# Reading a nanobody interface with a Pcc1-like subunit

The target is a Pcc1-like subunit of the KEOPS complex from Acidianus. KEOPS is known for its role in tRNA modification.

Target sequence: MKANIKIVADSYYAKEIVESMKIDNVDIPKGMDIKMSYTKNQIIVELSIEVTSSKSILTLRNTADEILEQITLLNNLLQKKDR

The binder is a nanobody, a single antibody domain with three binding loops, CDR1 to CDR3.

Starting binder: QVQLQESGGGLVQAGGSLRLSCATSTHLSSLYGVAWFRQAPGKEREFVAVLILSIDGADYANSVKNRFTISRDNAKNTVYLQMNSLKPEDTAVYYCAAAKSFGLSRRTERYANWGQGTQVTVSS

Predicted complex (target, then binder):
């Protein structure tokens, strides 16, 4: 059984954020898959995990929270630099 | 494995300034971020500042915002922490840490590579 989360975030800096996060270098938790992509103005993140215990759901939620927090940080920092 | 070496700590009067250095064993462009943490006796390490290298973006803990500035020198593979308007509560061992990929930049468990620390003591 798999559990999934999809994040769609609006950003003028979608390409820069996705490229800067270096998702290929991430130490992905066991049983998890993470896909990150962008459109002109949106960041799209798709996470899935094989559910083997309640720990699996916590891992999925925490990873999604981390990604969203990092996206928000990068977007704010990039906006500041443009000023 | 990225090796990190802090320097520049010392004793300073309240209101004074210090600049800390974090020399890395690798080119800064190979890293996602370099962060400073600090630890006072009997307390957990707390986040101070991070430089996200690909975007040259800096983020700060609220307690040091507008007093501390993080910067870098790519030629020297070094990240700096300029600490101005120092207060006695800034007294701590300051550590730099490096990350190769994104993570929660304010959490210690996201950094696999740490320096040995440098003592900063601010007298009243």

Numbering is sequential along each chain and follows no antibody scheme. The target site is mostly helical. One stretch runs from Ser20 into a loop holding Val26 and Asp27. Another presents acidic Glu66 and Glu69, polar Gln70, a cluster of leucines (Leu73, Leu74, Leu77 and Leu78), and then Lys80 and Lys81.

All structures and binding effects here are computed, and none is an experimental finding. Each design is compared with the parent sequence, meaning the best one so far.

## I52P

How is I52P expected to bind relative to the parent sequence?

Prediction: Likely less well.

Binder Ile52, in CDR2, rests against target Leu74. With proline, the model cannot place the binder reliably. Proline shortens the nonpolar side chain and constrains the backbone, and either could unsettle this contact. The parent sequence stays.

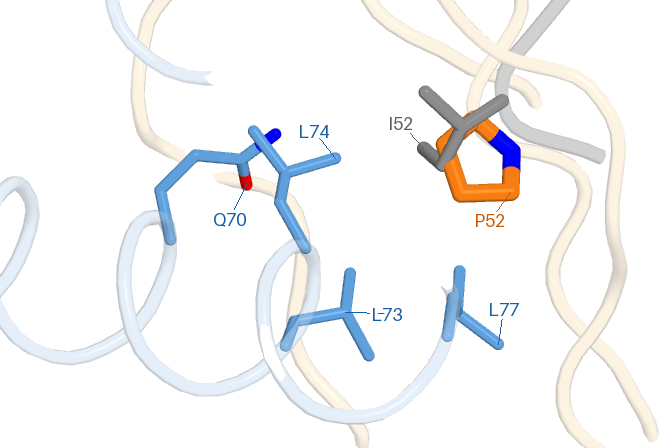
I52P near target Gln70, Leu73, Leu74 and Leu77, with the old side chain gray, the new one orange and target residues blue. Each close-up shows one of several predicted models, with close polar atoms joined by dashes; the description keeps to bonds found in a majority of the models.

## Y32P + F102Y + R110K

Is Y32P + F102Y + R110K harmful or helpful to the complex?

Prediction: Very harmful.

In CDR1, binder Tyr32 touches target Ser20 and hydrogen bonds to Gln70. In CDR3, Phe102 lies against target Met21, Ile23, Val26, Ile67 and Gln70, while Arg110 forms a salt bridge with target Glu66. The design has no dependable pose, and no single substitution can be blamed. All are dropped.

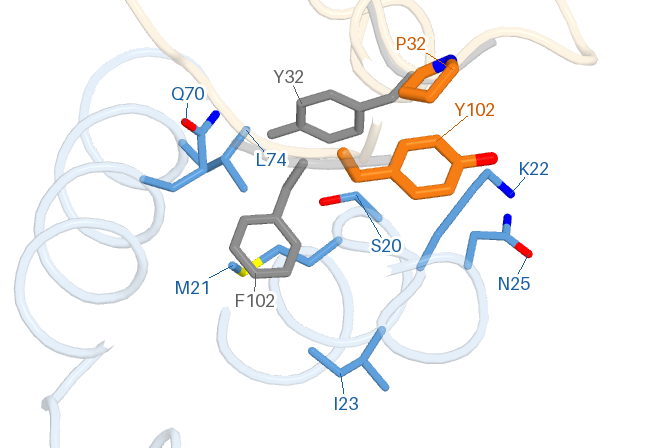
F102Y and Y32P, laid onto the earlier pose, near target Ser20, Met21, Ile23 and Gln70.

## D56G

Does D56G reduce the binder's affinity?

Prediction: No, it leaves it about as is.

Binder Asp56, in CDR2, only grazes target Lys81, and glycine does likewise. Opposite charges can sit close together and apparently contribute little. The parent keeps aspartate.

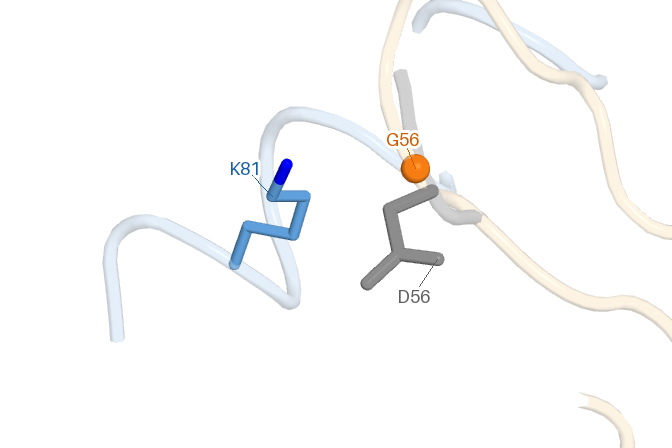
D56G beside target Lys81.

## G57F

Does G57F make this a weaker binder?

Prediction: Yes, much weaker.

Binder Gly57, in CDR2, makes a glancing contact with target Leu77. A phenyl ring might seem a natural partner for leucine, yet no convincing pose emerges. The loop may need glycine's small size or backbone freedom. Glycine stays.

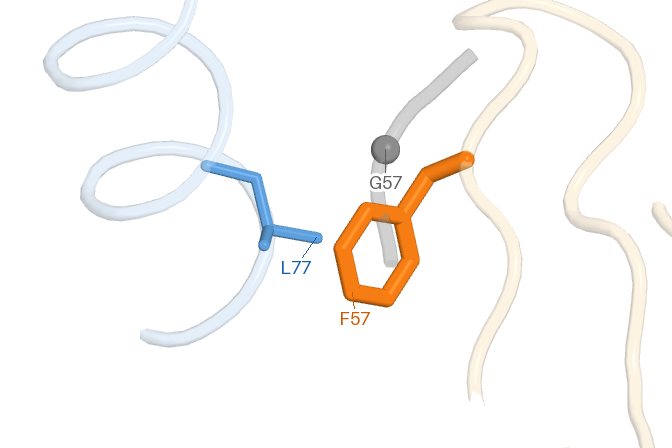
G57F beside target Leu77.

## Y32F

How does Y32F alter the interaction with the target?

Prediction: The interaction is diminished.

Phenylalanine keeps the ring of binder Tyr32 but lacks the hydroxyl, its likely means of bonding to target Gln70. The pose becomes uncertain. The ring may depend on that polar anchor, though other kinds of side chain need not. Tyrosine is retained.

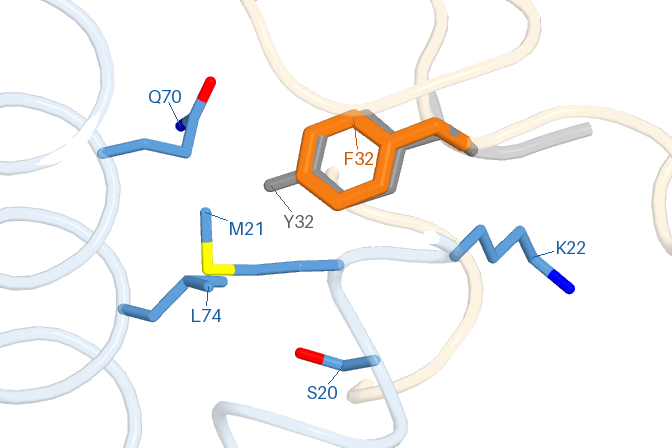
Y32F near target Ser20, Met21, Gln70 and Leu74.

## F102R

True or false: does F102R strengthen binding?

Prediction: False; binding gets weaker.

Binder Phe102 occupies a largely nonpolar patch. Arginine instead hydrogen bonds to the backbone of target Glu19 and touches Ser20 and Met21. The pose shifts, and binder Arg110 trades target Glu66 for Asp27. A charged side chain probably cannot replace the ring's hydrophobic contacts, so the substitution is discarded.

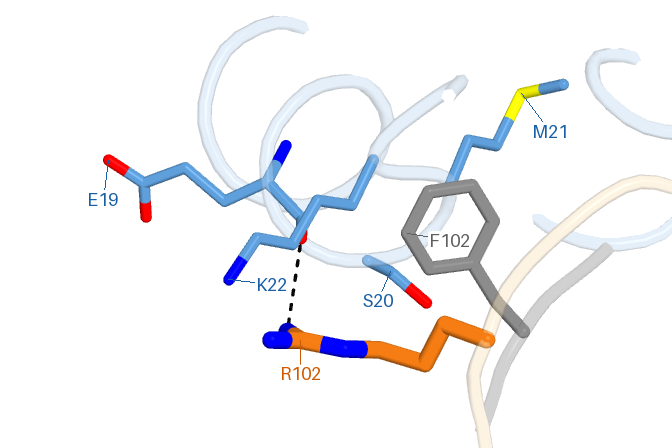
F102R near target Glu19, Ser20, Met21 and Lys22, with the old binder laid onto the new pose.

## Y111N

What binding outcome is expected for Y111N?

Prediction: Likely an improvement on the parent.

Binder Tyr111, in CDR3, has no lasting target contact, whereas asparagine meets target Asp27. Elsewhere, binder Ser101 gains contact with target Lys22, and binder Arg107 forms a salt bridge with target Glu69. The smaller polar residue may let the loop settle more closely. This design becomes the parent sequence.

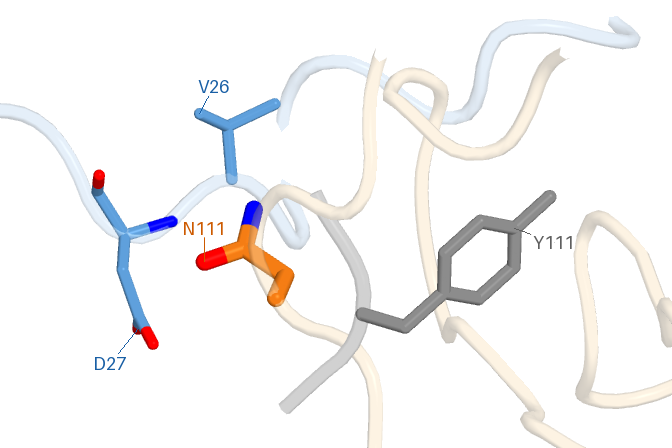
Y111N near target Val26 and Asp27, with the old binder laid onto the new pose.

## Y32K

Does Y32K help or harm the complex?

Prediction: It harms it greatly.

Binder Tyr32 now contacts target Ser20, Met21 and Gln70. Lysine gives these up and lies against target Lys22. The pose moves, and binder Lys100 and Ser101 lose contacts with target Asn25. A positive charge seems ill suited to a spot between methionine and another lysine. The parent is unchanged.

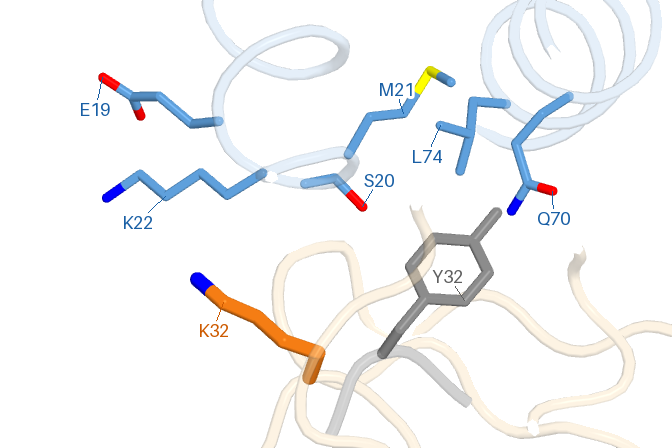
Y32K near target Ser20, Met21, Lys22 and Gln70.

## Y32M + E109R

Does Y32M + E109R lower affinity for the target?

Prediction: No, it raises it.

Binder Met32 touches target Gln70 without tyrosine's hydrogen bond, so that bond is not indispensable. Position 109, in CDR3, has no stable contact before or after, although arginine could suit the target's nearby glutamates. In CDR2, binder Asp59 leaves target Leu73 for Leu77 and a salt bridge with Lys80. The credit cannot be divided, and both substitutions enter the parent sequence.

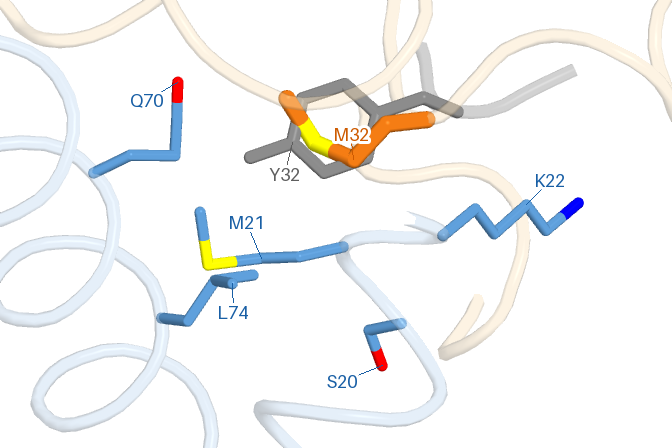
Y32M near target Ser20, Met21, Gln70 and Leu74.

## L104V

Is the binder weaker with L104V?

Prediction: No, binding is about the same.

Binder residue 104, in CDR3, hydrogen bonds to target Gln70 through its backbone, which valine does as well as leucine. Binder Ile52 gains target Leu73, while binder Asp59 loses its salt bridge with target Lys80. These changes may offset each other. The parent keeps leucine.

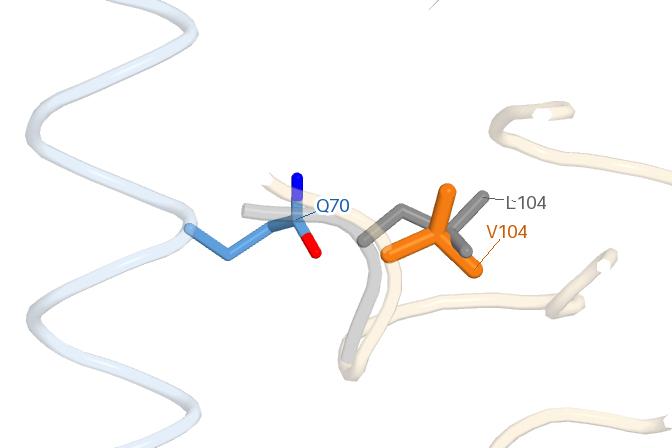
L104V beside target Gln70.

## S101V

What does S101V do to the interaction?

Prediction: The interaction is sharply diminished.

Binder Ser101, in CDR3, hydrogen bonds to the backbone of target Met21 and touches Ile23 and Val26. Valine preserves the packing but has no hydroxyl for the bond, and neighboring Phe102 loses target Val26. Serine probably helps position this part of the loop, and it stays.

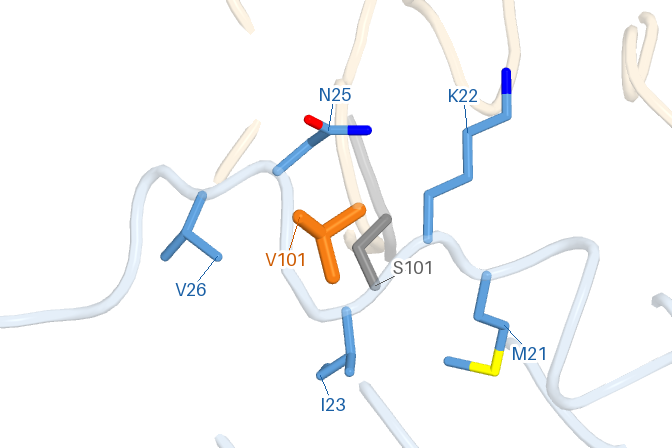
S101V near target Met21, Ile23, Asn25 and Val26.

## S54A + L104V + S105G

True or false: does S54A + L104V + S105G strengthen binding?

Prediction: True, binding improves.

In CDR2, binder Ala54 still touches target Ser20 but lacks serine's hydrogen bond. In CDR3, Val104 keeps the backbone bond to target Gln70, while Gly105 gives up serine's bond to target Glu69 and just brushes Leu73. Meanwhile, binder Met32 gains target Met21 and Leu74, and binder Ile52 gains Leu73.

Smaller side chains may allow closer nonpolar packing. L104V alone is predicted to be neutral, suggesting that the gain needs at least one of the others. All three carry forward.

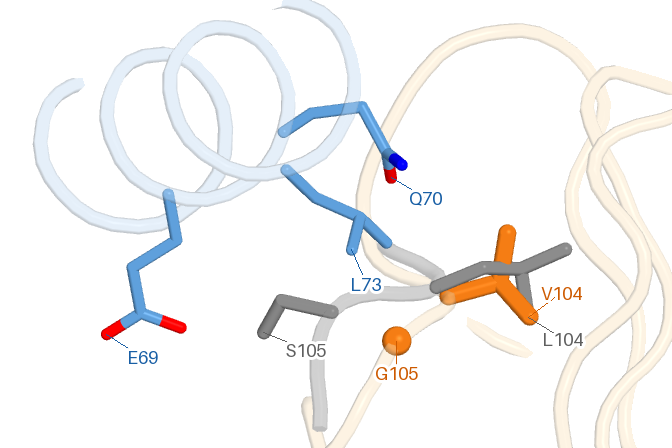
L104V and S105G near target Glu69, Gln70 and Leu73.

## A99G

How should A99G compare with the parent sequence?

Prediction: It likely binds better.

Neither alanine nor glycine at this CDR3 position holds a target contact, so the effect seems indirect. Binder Phe102 gains target Met21, Arg106 reaches target Leu73, and Arg109 hydrogen bonds to target Gln70, although binder Gly103 loses its backbone bond there. Added flexibility may help the loop fit. This is the new parent sequence.

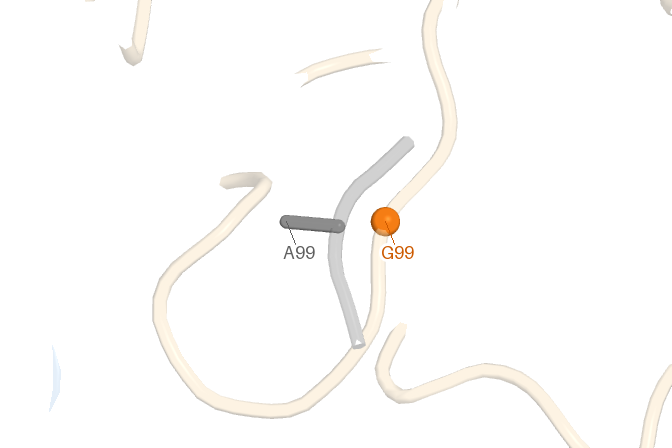
A99G, with no target residue close enough to be drawn.

## I55N

Is I55N helpful or harmful to the complex?

Prediction: Strongly harmful.

Binder Ile55, in CDR2, nestles against target Leu77 and Leu78, with a backbone hydrogen bond to Lys81. Asparagine is similar in size but polar, which probably makes it a poor partner for leucines. The model finds no trustworthy arrangement, and isoleucine remains.

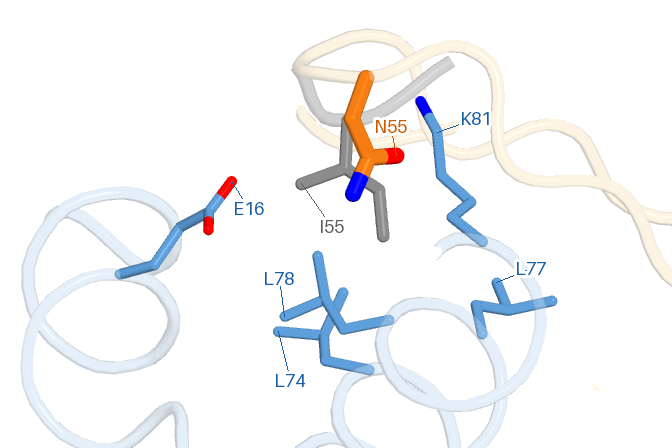
I55N, laid onto the earlier pose, near target Leu74, Leu77, Leu78 and Lys81.

## M32S + F102H

Does M32S + F102H reduce affinity?

Prediction: Yes, by a large margin.

Binder Met32 contacts target Met21 and Leu74, whereas serine only skims Ser20. Binder His102 retains target Glu66, Ile67 and Gln70 but loses phenylalanine's contacts with Met21, Ile23, Val26, Ile34 and Thr63. Both substitutions strip away nonpolar surface, a likely cause, though their shares are unknown. Neither is kept.

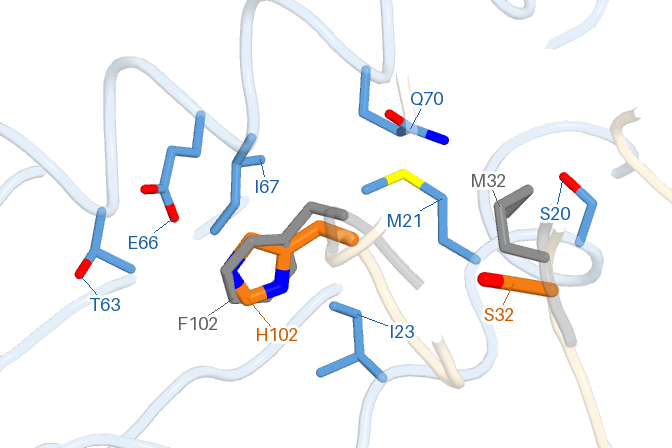
F102H and M32S near target Ser20, Met21, Ile23, Glu66, Ile67 and Gln70.

## D59F

Does D59F make the binder weaker?

Prediction: Yes, far weaker.

Binder Asp59 pairs with target Lys80, and phenylalanine leaves the pose unresolved. Losing the salt bridge may not be the whole reason, since L104V loses it at little predicted cost. The ring's bulk could also interfere. Aspartate stays.

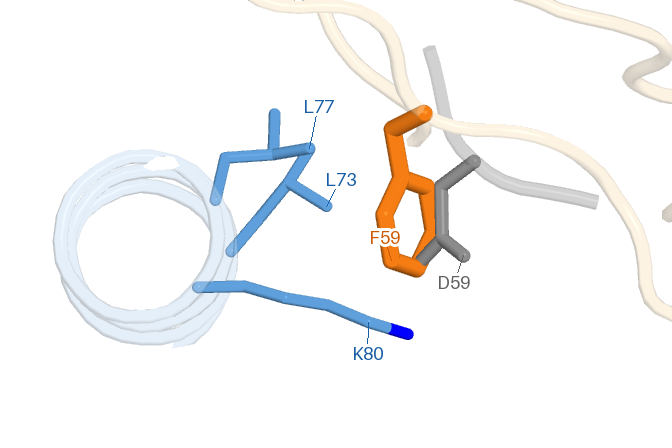
D59F near target Leu73, Leu77 and Lys80.

## I52Y + G57K

How does I52Y + G57K change the interaction?

Prediction: The interaction is greatly diminished.

Binder Tyr52 keeps isoleucine's contacts with target Leu73, Leu74 and Leu77 and adds a hydrogen bond to Gln70. Binder Lys57 reaches target Leu77 and Leu78. However, binder Ile55 loses target Leu77 and its bond to Lys81, and binder Asp59 loses target Lys80. The larger residues may displace their neighbors, but neither is tested alone. The parent stands.

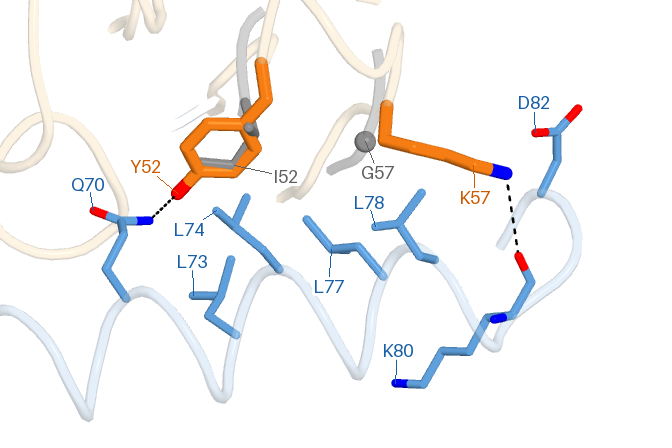
I52Y and G57K near target Gln70, Leu73, Leu74, Leu77, Leu78 and Lys80.

## The best design overall

The best design carries Y32M + S54A + A99G + L104V + S105G + E109R + Y111N. It is predicted to bind far better than the starting nanobody, with a confidently modelled interface.

Final binder: QVQLQESGGGLVQAGGSLRLSCATSTHLSSLMGVAWFRQAPGKEREFVAVLILAIDGADYANSVKNRFTISRDNAKNTVYLQMNSLKPEDTAVYYCAAGKSFGVGRRTRRNANWGQGTQVTVSS

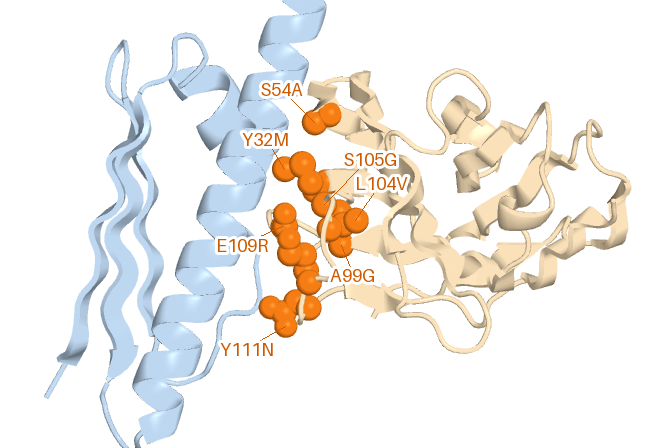
The whole final complex, with the target pale blue, the binder pale orange and side chains that differ from the start as orange spheres.

## What this target wants

The predictions favor nonpolar side chains on the target's hydrophobic patches. Binder Phe102 fills the patch around target Met21, Ile23, Val26 and Ile67, Met32 spans target Met21 and Leu74, and Ile52 and Ile55 cover the leucine cluster.

Specific polar contacts surround that core. Binder Ser101 bonds to the backbone of target Met21, the backbone of binder Val104 bonds to target Gln70, and binder Asp59 pairs with target Lys80. The target's acidic residues suit arginine: binder Arg107 and Arg109 pair with Glu69, and Arg110 with Glu66. Smaller residues are favored at binder positions 99 and 111 and, as a group, at 54, 104 and 105.

The predictions argue against charge at binder positions 32 and 102, a polar residue at 55, proline at 52, bulk at 57 or 59, and loss of the hydroxyl at 101. A new contact is worth judging by what its neighbors gain or lose.